Mutational analysis of a nanobody against a bacterial NUDIX hydrolase

The target was a bacterial NUDIX hydrolase: MQPKWLDWAQKLQAIAQNGLAFTENPFDVERFEKISQIAAEIIATHTDTEPSFISDLFAGDVGYATPKIDVRGAVFRDNKILLVQEKFDGLWTLPGGWADIGESPSEAVTKEVFEESGYKTRAVKLLAVYDRIKQGHPPFPYHLYKLFFLCEITGGTPTTSLETDAVEFFAEDEIPELSFDRVLPQQIKRLFTHYRHPDLPTDFD

The starting nanobody, numbered sequentially along the chain, was: QLQLVESGGGLVQAGGSMRLSCAASRNALSYYMGWHRQAPGKQRELVAKIYMRSTTYADSVKGRFTISRDNTKNTVYLQMNSLKVEDTAVYYCAARPISNSLVYWGQGTQVTVSS

All structures and outcomes described here were predicted by computation, and none was measured experimentally.

Trial 1. Arg96→Pro replaced a CDR3 residue that formed salt bridges with target Glu86 and Asp181 and lay against Phe88, close to the like-charged Arg182. Versus the starting design, the first incumbent, the variant was predicted to be a far weaker binder. It could not be placed on the target with confidence. Proline probably forfeited the charge pairing and may also have distorted the loop.

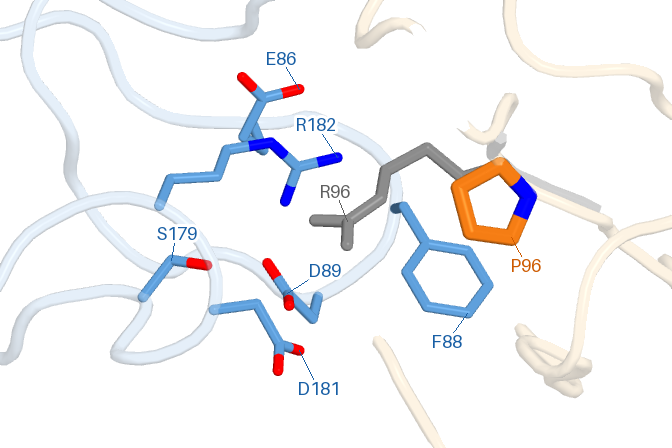
Arg96→Pro is shown with the old side chain gray, the new one orange, and target residues including Glu86, Phe88, Asp181 and Arg182 blue. Only one of the repeated predictions is pictured each time, with dashes for its possible hydrogen bonds; a bond that most other predictions lack is treated as absent in the text.

Trial 2. Leu29→Ala shortened a CDR1 side chain that rested on Ile54 in a target helix. The predicted verdict was a greatly improved binder, which became the incumbent. Ala29 lay against target Phe53 and Leu57, and the nanobody's framework Arg69 also reached Phe53. The smaller side chain probably let this part of the nanobody settle better against the helix.

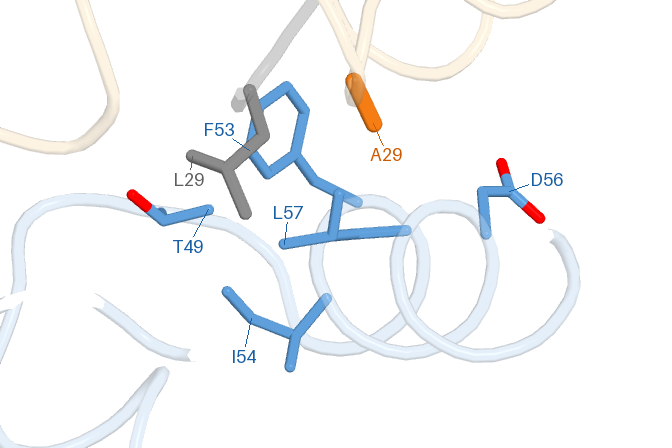
Leu29→Ala is shown with target Thr49, Phe53, Ile54, Asp56 and Leu57.

Trial 3. Met52→Thr changed a CDR2 residue that touched target Thr47 and Pro141. With the incumbent as the baseline, the mutation lowered predicted affinity and was dropped. Thr52 only grazed Thr47, suggesting that a short, branched side chain could not fill the space occupied by the long, flexible methionine.

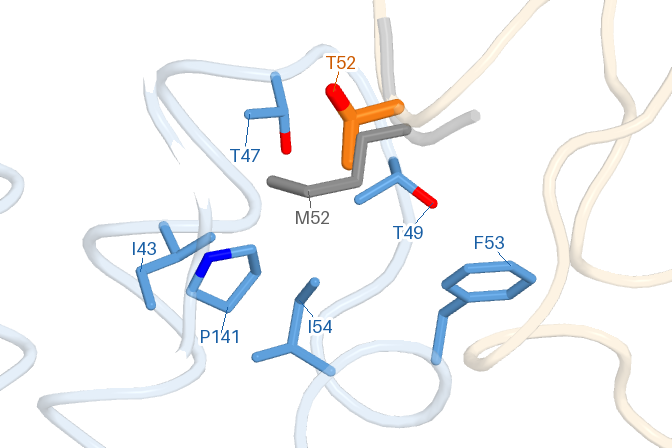
Met52→Thr is shown with target residues including Thr47, Phe53, Ile54 and Pro141.

Trial 4. Arg96→Tyr exchanged the CDR3 arginine, which now paired with target Glu86 and touched Phe88, for an aromatic residue. Set against the incumbent, the variant showed far inferior predicted binding and was discarded. No reliable bound arrangement emerged. Tyrosine is bulky but neutral, so loss of the salt bridge was a plausible cause.

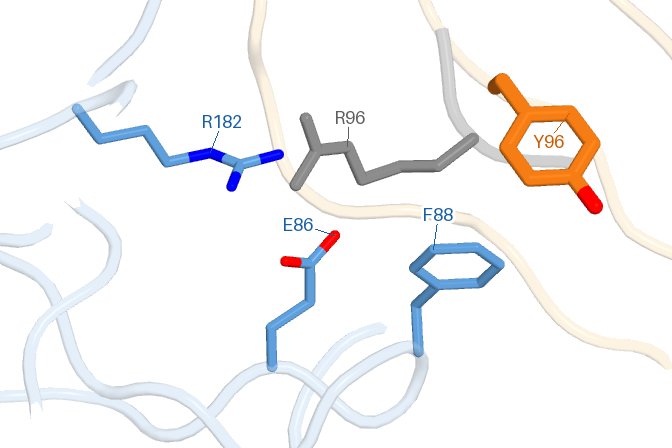
Arg96→Tyr is shown with target Glu86, Phe88 and Arg182.

Trial 5. Lys49→Gln altered a CDR2 residue that lay against Phe88 and Asp89 in a target loop, forming a salt bridge with the latter. The variant was expected to bind more weakly than the incumbent and was not kept. Gln49 still touched Phe88 but no longer engaged Asp89, and the backbone of nanobody Asn100 lost its hydrogen bond to target Arg182. The acidic Asp89 apparently favored a positively charged partner.

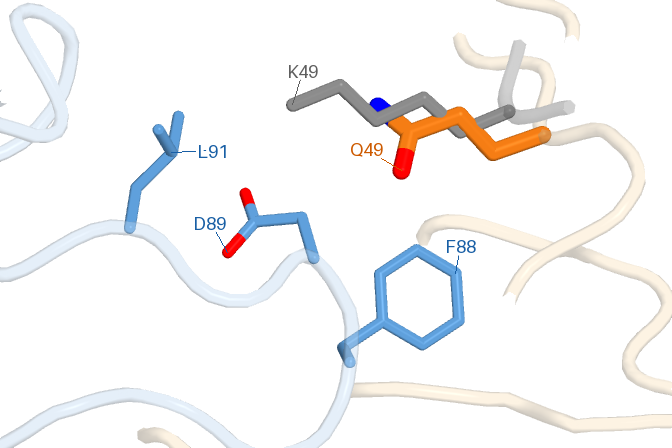
Lys49→Gln is shown with target Phe88, Asp89 and Leu91.

Trial 6. Asn27→His changed a CDR1 residue in contact with Asp56 on the target's helical surface. The computed verdict was an equivalent binder, and the incumbent stayed. His27 touched the same aspartate, so the two polar side chains seemed to serve about equally well.

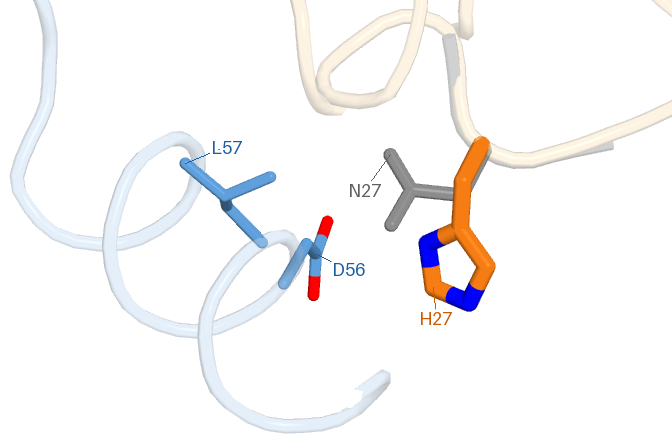
Asn27→His is shown with target Asp56 and Leu57.

Trial 7. Arg53→Gly removed a CDR2 side chain that leaned on target Thr47. Relative to the incumbent, the mutation raised predicted affinity and was carried forward. Gly53 only brushed target Thr47, Asp48 and Thr49, but its neighbor Met52 gained contacts with target Phe53 and Ile54, and framework Asn71 formed a hydrogen bond to target Ser52. Glycine's small size or backbone freedom probably let the methionine reach further into the hydrophobic patch.

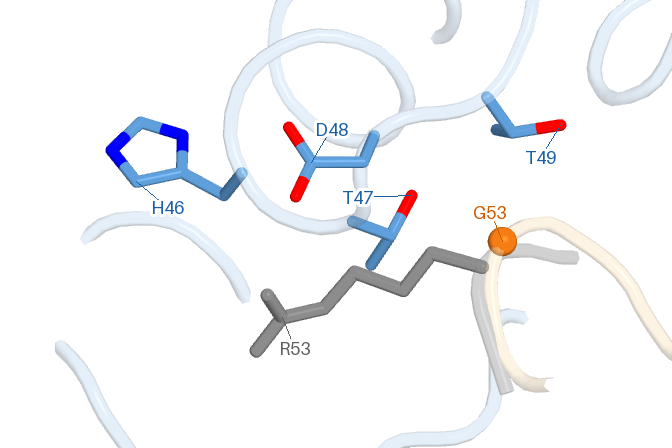
Arg53→Gly is shown with target His46, Thr47, Asp48 and Thr49.

Trial 8. Asn100→Glu placed an acid at a CDR3 position whose backbone hydrogen-bonded to target Arg182. Compared with the new incumbent, its modelled binding was inferior, and it was set aside. The backbone bond survived, but Glu100 sat near target Glu163, and nanobody Asn71 lost its bond to target Ser52. Repulsion between the two carboxylates was the likely cost.

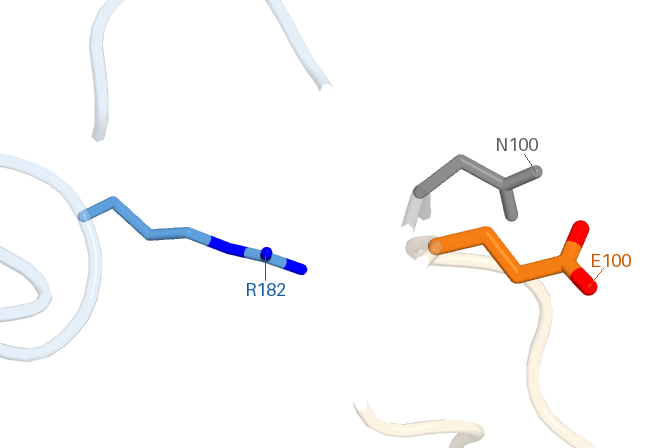
Asn100→Glu is shown with target Arg182.

Trial 9. Val103→Thr introduced a hydroxyl where CDR3 met target Lys87 and Phe88. Versus the incumbent, the variant was predicted to be about as good a binder, and valine was retained. Thr103 touched Phe88 and hydrogen-bonded to its backbone but left Lys87. The backbone of nanobody Ile98 gained a bond to target Arg182, while framework Asn71 lost its bond to target Ser52. These gains and losses may have cancelled.

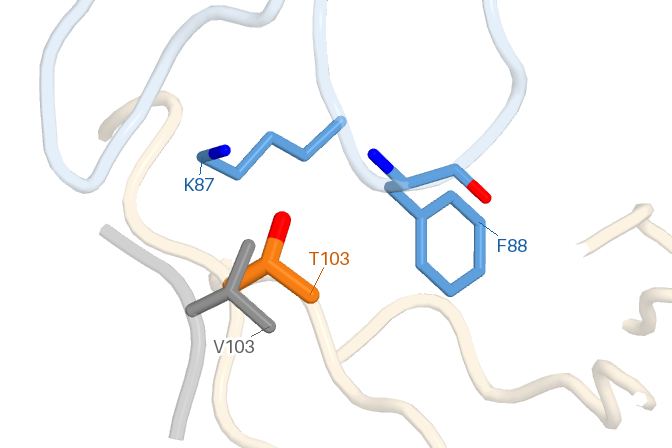
Val103→Thr is shown with target Lys87 and Phe88.

Trial 10. Ala28→Ile enlarged a CDR1 residue that had no consistent contact with the target. The prediction was an improved binder, and it became the incumbent. Ile28 made only glancing contact with target Phe53, while nanobody Leu102 lost touch with target Leu162. The contacts did not explain the gain.

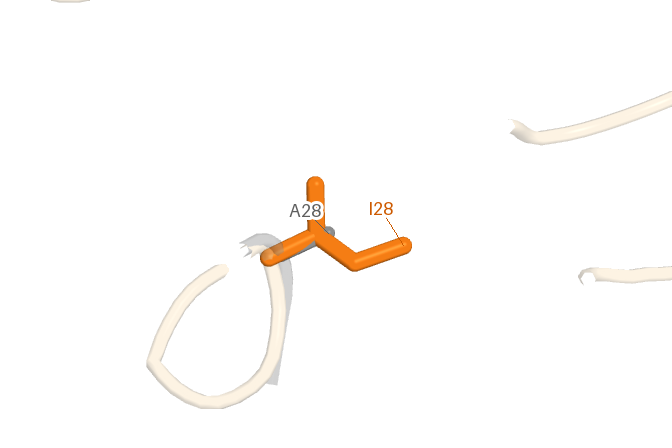
Ala28→Ile is shown with no target residue close enough to be drawn.

Trial 11. Asn27→His was tested beside the new Ile28, in a design where the asparagine both touched and hydrogen-bonded to target Asp56. The mutation kept predicted affinity near the incumbent's level and was not adopted. His27 scarcely reached Asp56, suggesting that the hydrogen bond contributed little.

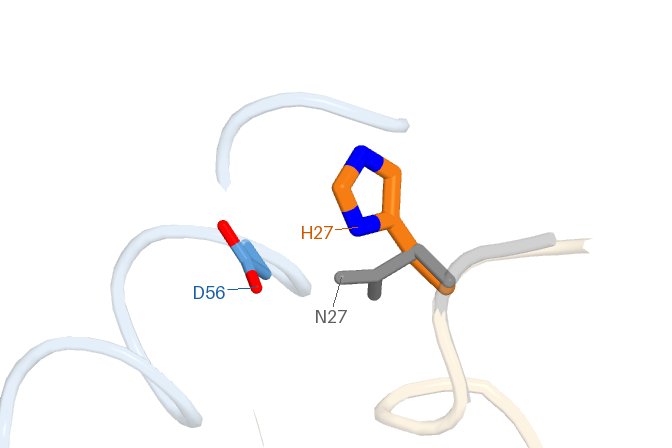
Asn27→His is shown with target Asp56.

Trial 12. Asn100→Glu was also tested in the Ile28 design, where the asparagine's backbone still bonded to target Arg182. Its computed binding was inferior to the incumbent's, and it was rejected. Glu100 kept that bond and again lay near target Glu163, while nanobody Leu102 regained contact with target Leu162. Charge repulsion probably outweighed the recovered packing.

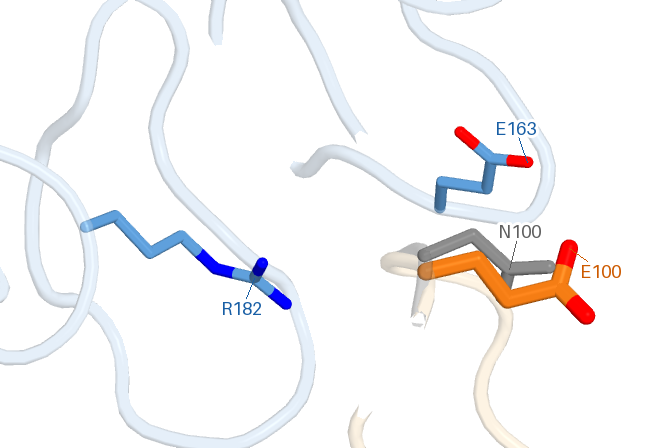
Asn100→Glu is shown with target Glu163 and Arg182.

Trial 13. Tyr32→His changed a CDR1 residue that lay against target Phe88 and Asp181 and hydrogen-bonded to the latter. The variant was expected to bind about as well as the incumbent, which stayed in place. His32 retained only the Phe88 contact, hinting that the interaction with Asp181 was dispensable.

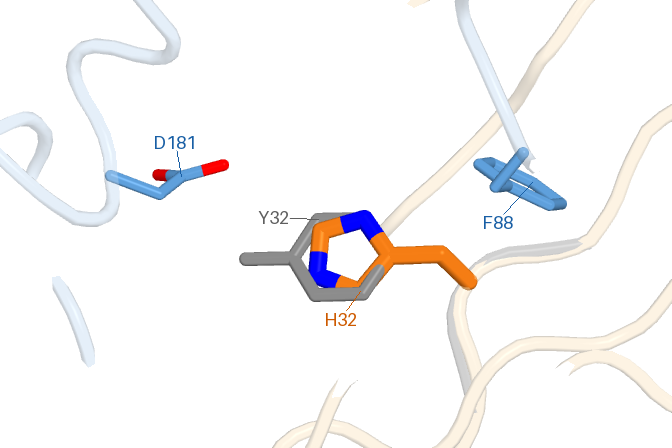
Tyr32→His is shown with target Phe88 and Asp181.

Trial 14. Arg96→Tyr was made in the Ile28 design, whose arginine paired with target Glu86 and touched Phe88, near Arg182. With the incumbent as the baseline, the mutation sharply lowered predicted affinity and was discarded. Tyr96 contacted all three target residues and hydrogen-bonded to Glu86 and Arg182. Nanobody His36 gained packing against Phe88 and Ile98 a backbone bond to Arg182, but nanobody Asn71, Asn100 and Ser101 lost hydrogen bonds to target Asp56, Arg182 and Glu86, respectively. Neutral contacts apparently could not replace the salt bridge.

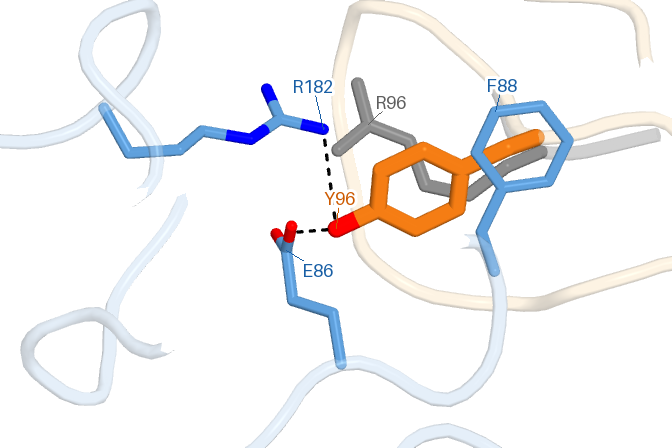
Arg96→Tyr is shown with target Glu86, Phe88 and Arg182.

Trial 15. Val103→Thr was made in the same incumbent, where the valine still rested on target Lys87 and Phe88. The modelled binding of the two designs was practically indistinguishable, and valine was kept. Thr103 touched only Phe88, while nanobody Ser101 gained packing against target Glu86. Threonine's similar shape probably made it an adequate substitute.

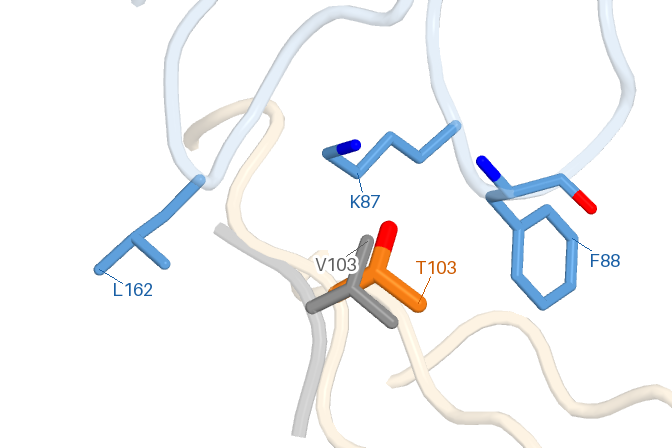
Val103→Thr is shown with target Lys87, Phe88 and Leu162.

The best design combined Ala28→Ile, Leu29→Ala and Arg53→Gly. Its interface was modelled with confidence, and it was predicted to bind far better than the starting nanobody.

Its sequence was: QLQLVESGGGLVQAGGSMRLSCAASRNIASYYMGWHRQAPGKQRELVAKIYMGSTTYADSVKGRFTISRDNTKNTVYLQMNSLKVEDTAVYYCAARPISNSLVYWGQGTQVTVSS

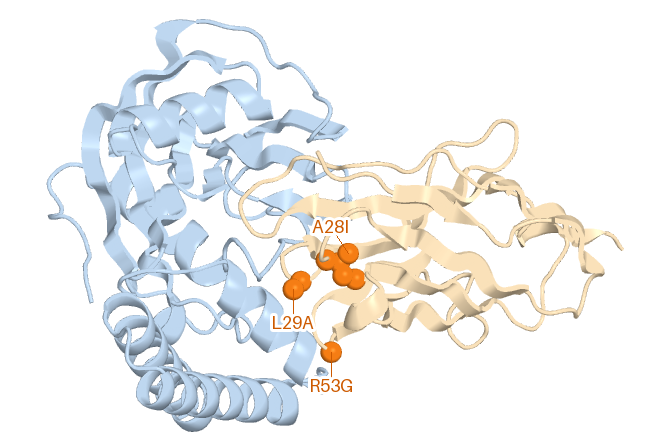
The final complex is shown with the target pale blue, the nanobody pale orange, and side chains that differ from the start as orange spheres.

The predictions favored a binder that engaged two regions of this target. Around target Glu86, Phe88 and Asp89, they favored positive side chains, Arg96 and Lys49, to pair with the acids, while nanobody Tyr32, Ala94 and Val103 helped enclose the phenylalanine. Along the largely helical surface from target Thr47 to Leu57, they favored a long hydrophobic side chain at nanobody position 52 and small residues at 29 and 53. Isoleucine was preferred to alanine at 28, for no evident reason. Histidine at 27 or 32 and threonine at 103 were tolerated without benefit. The predictions argued against removing the positive charge at 96 or 49, shortening Met52 to threonine, or placing an acid at position 100 near target Glu163.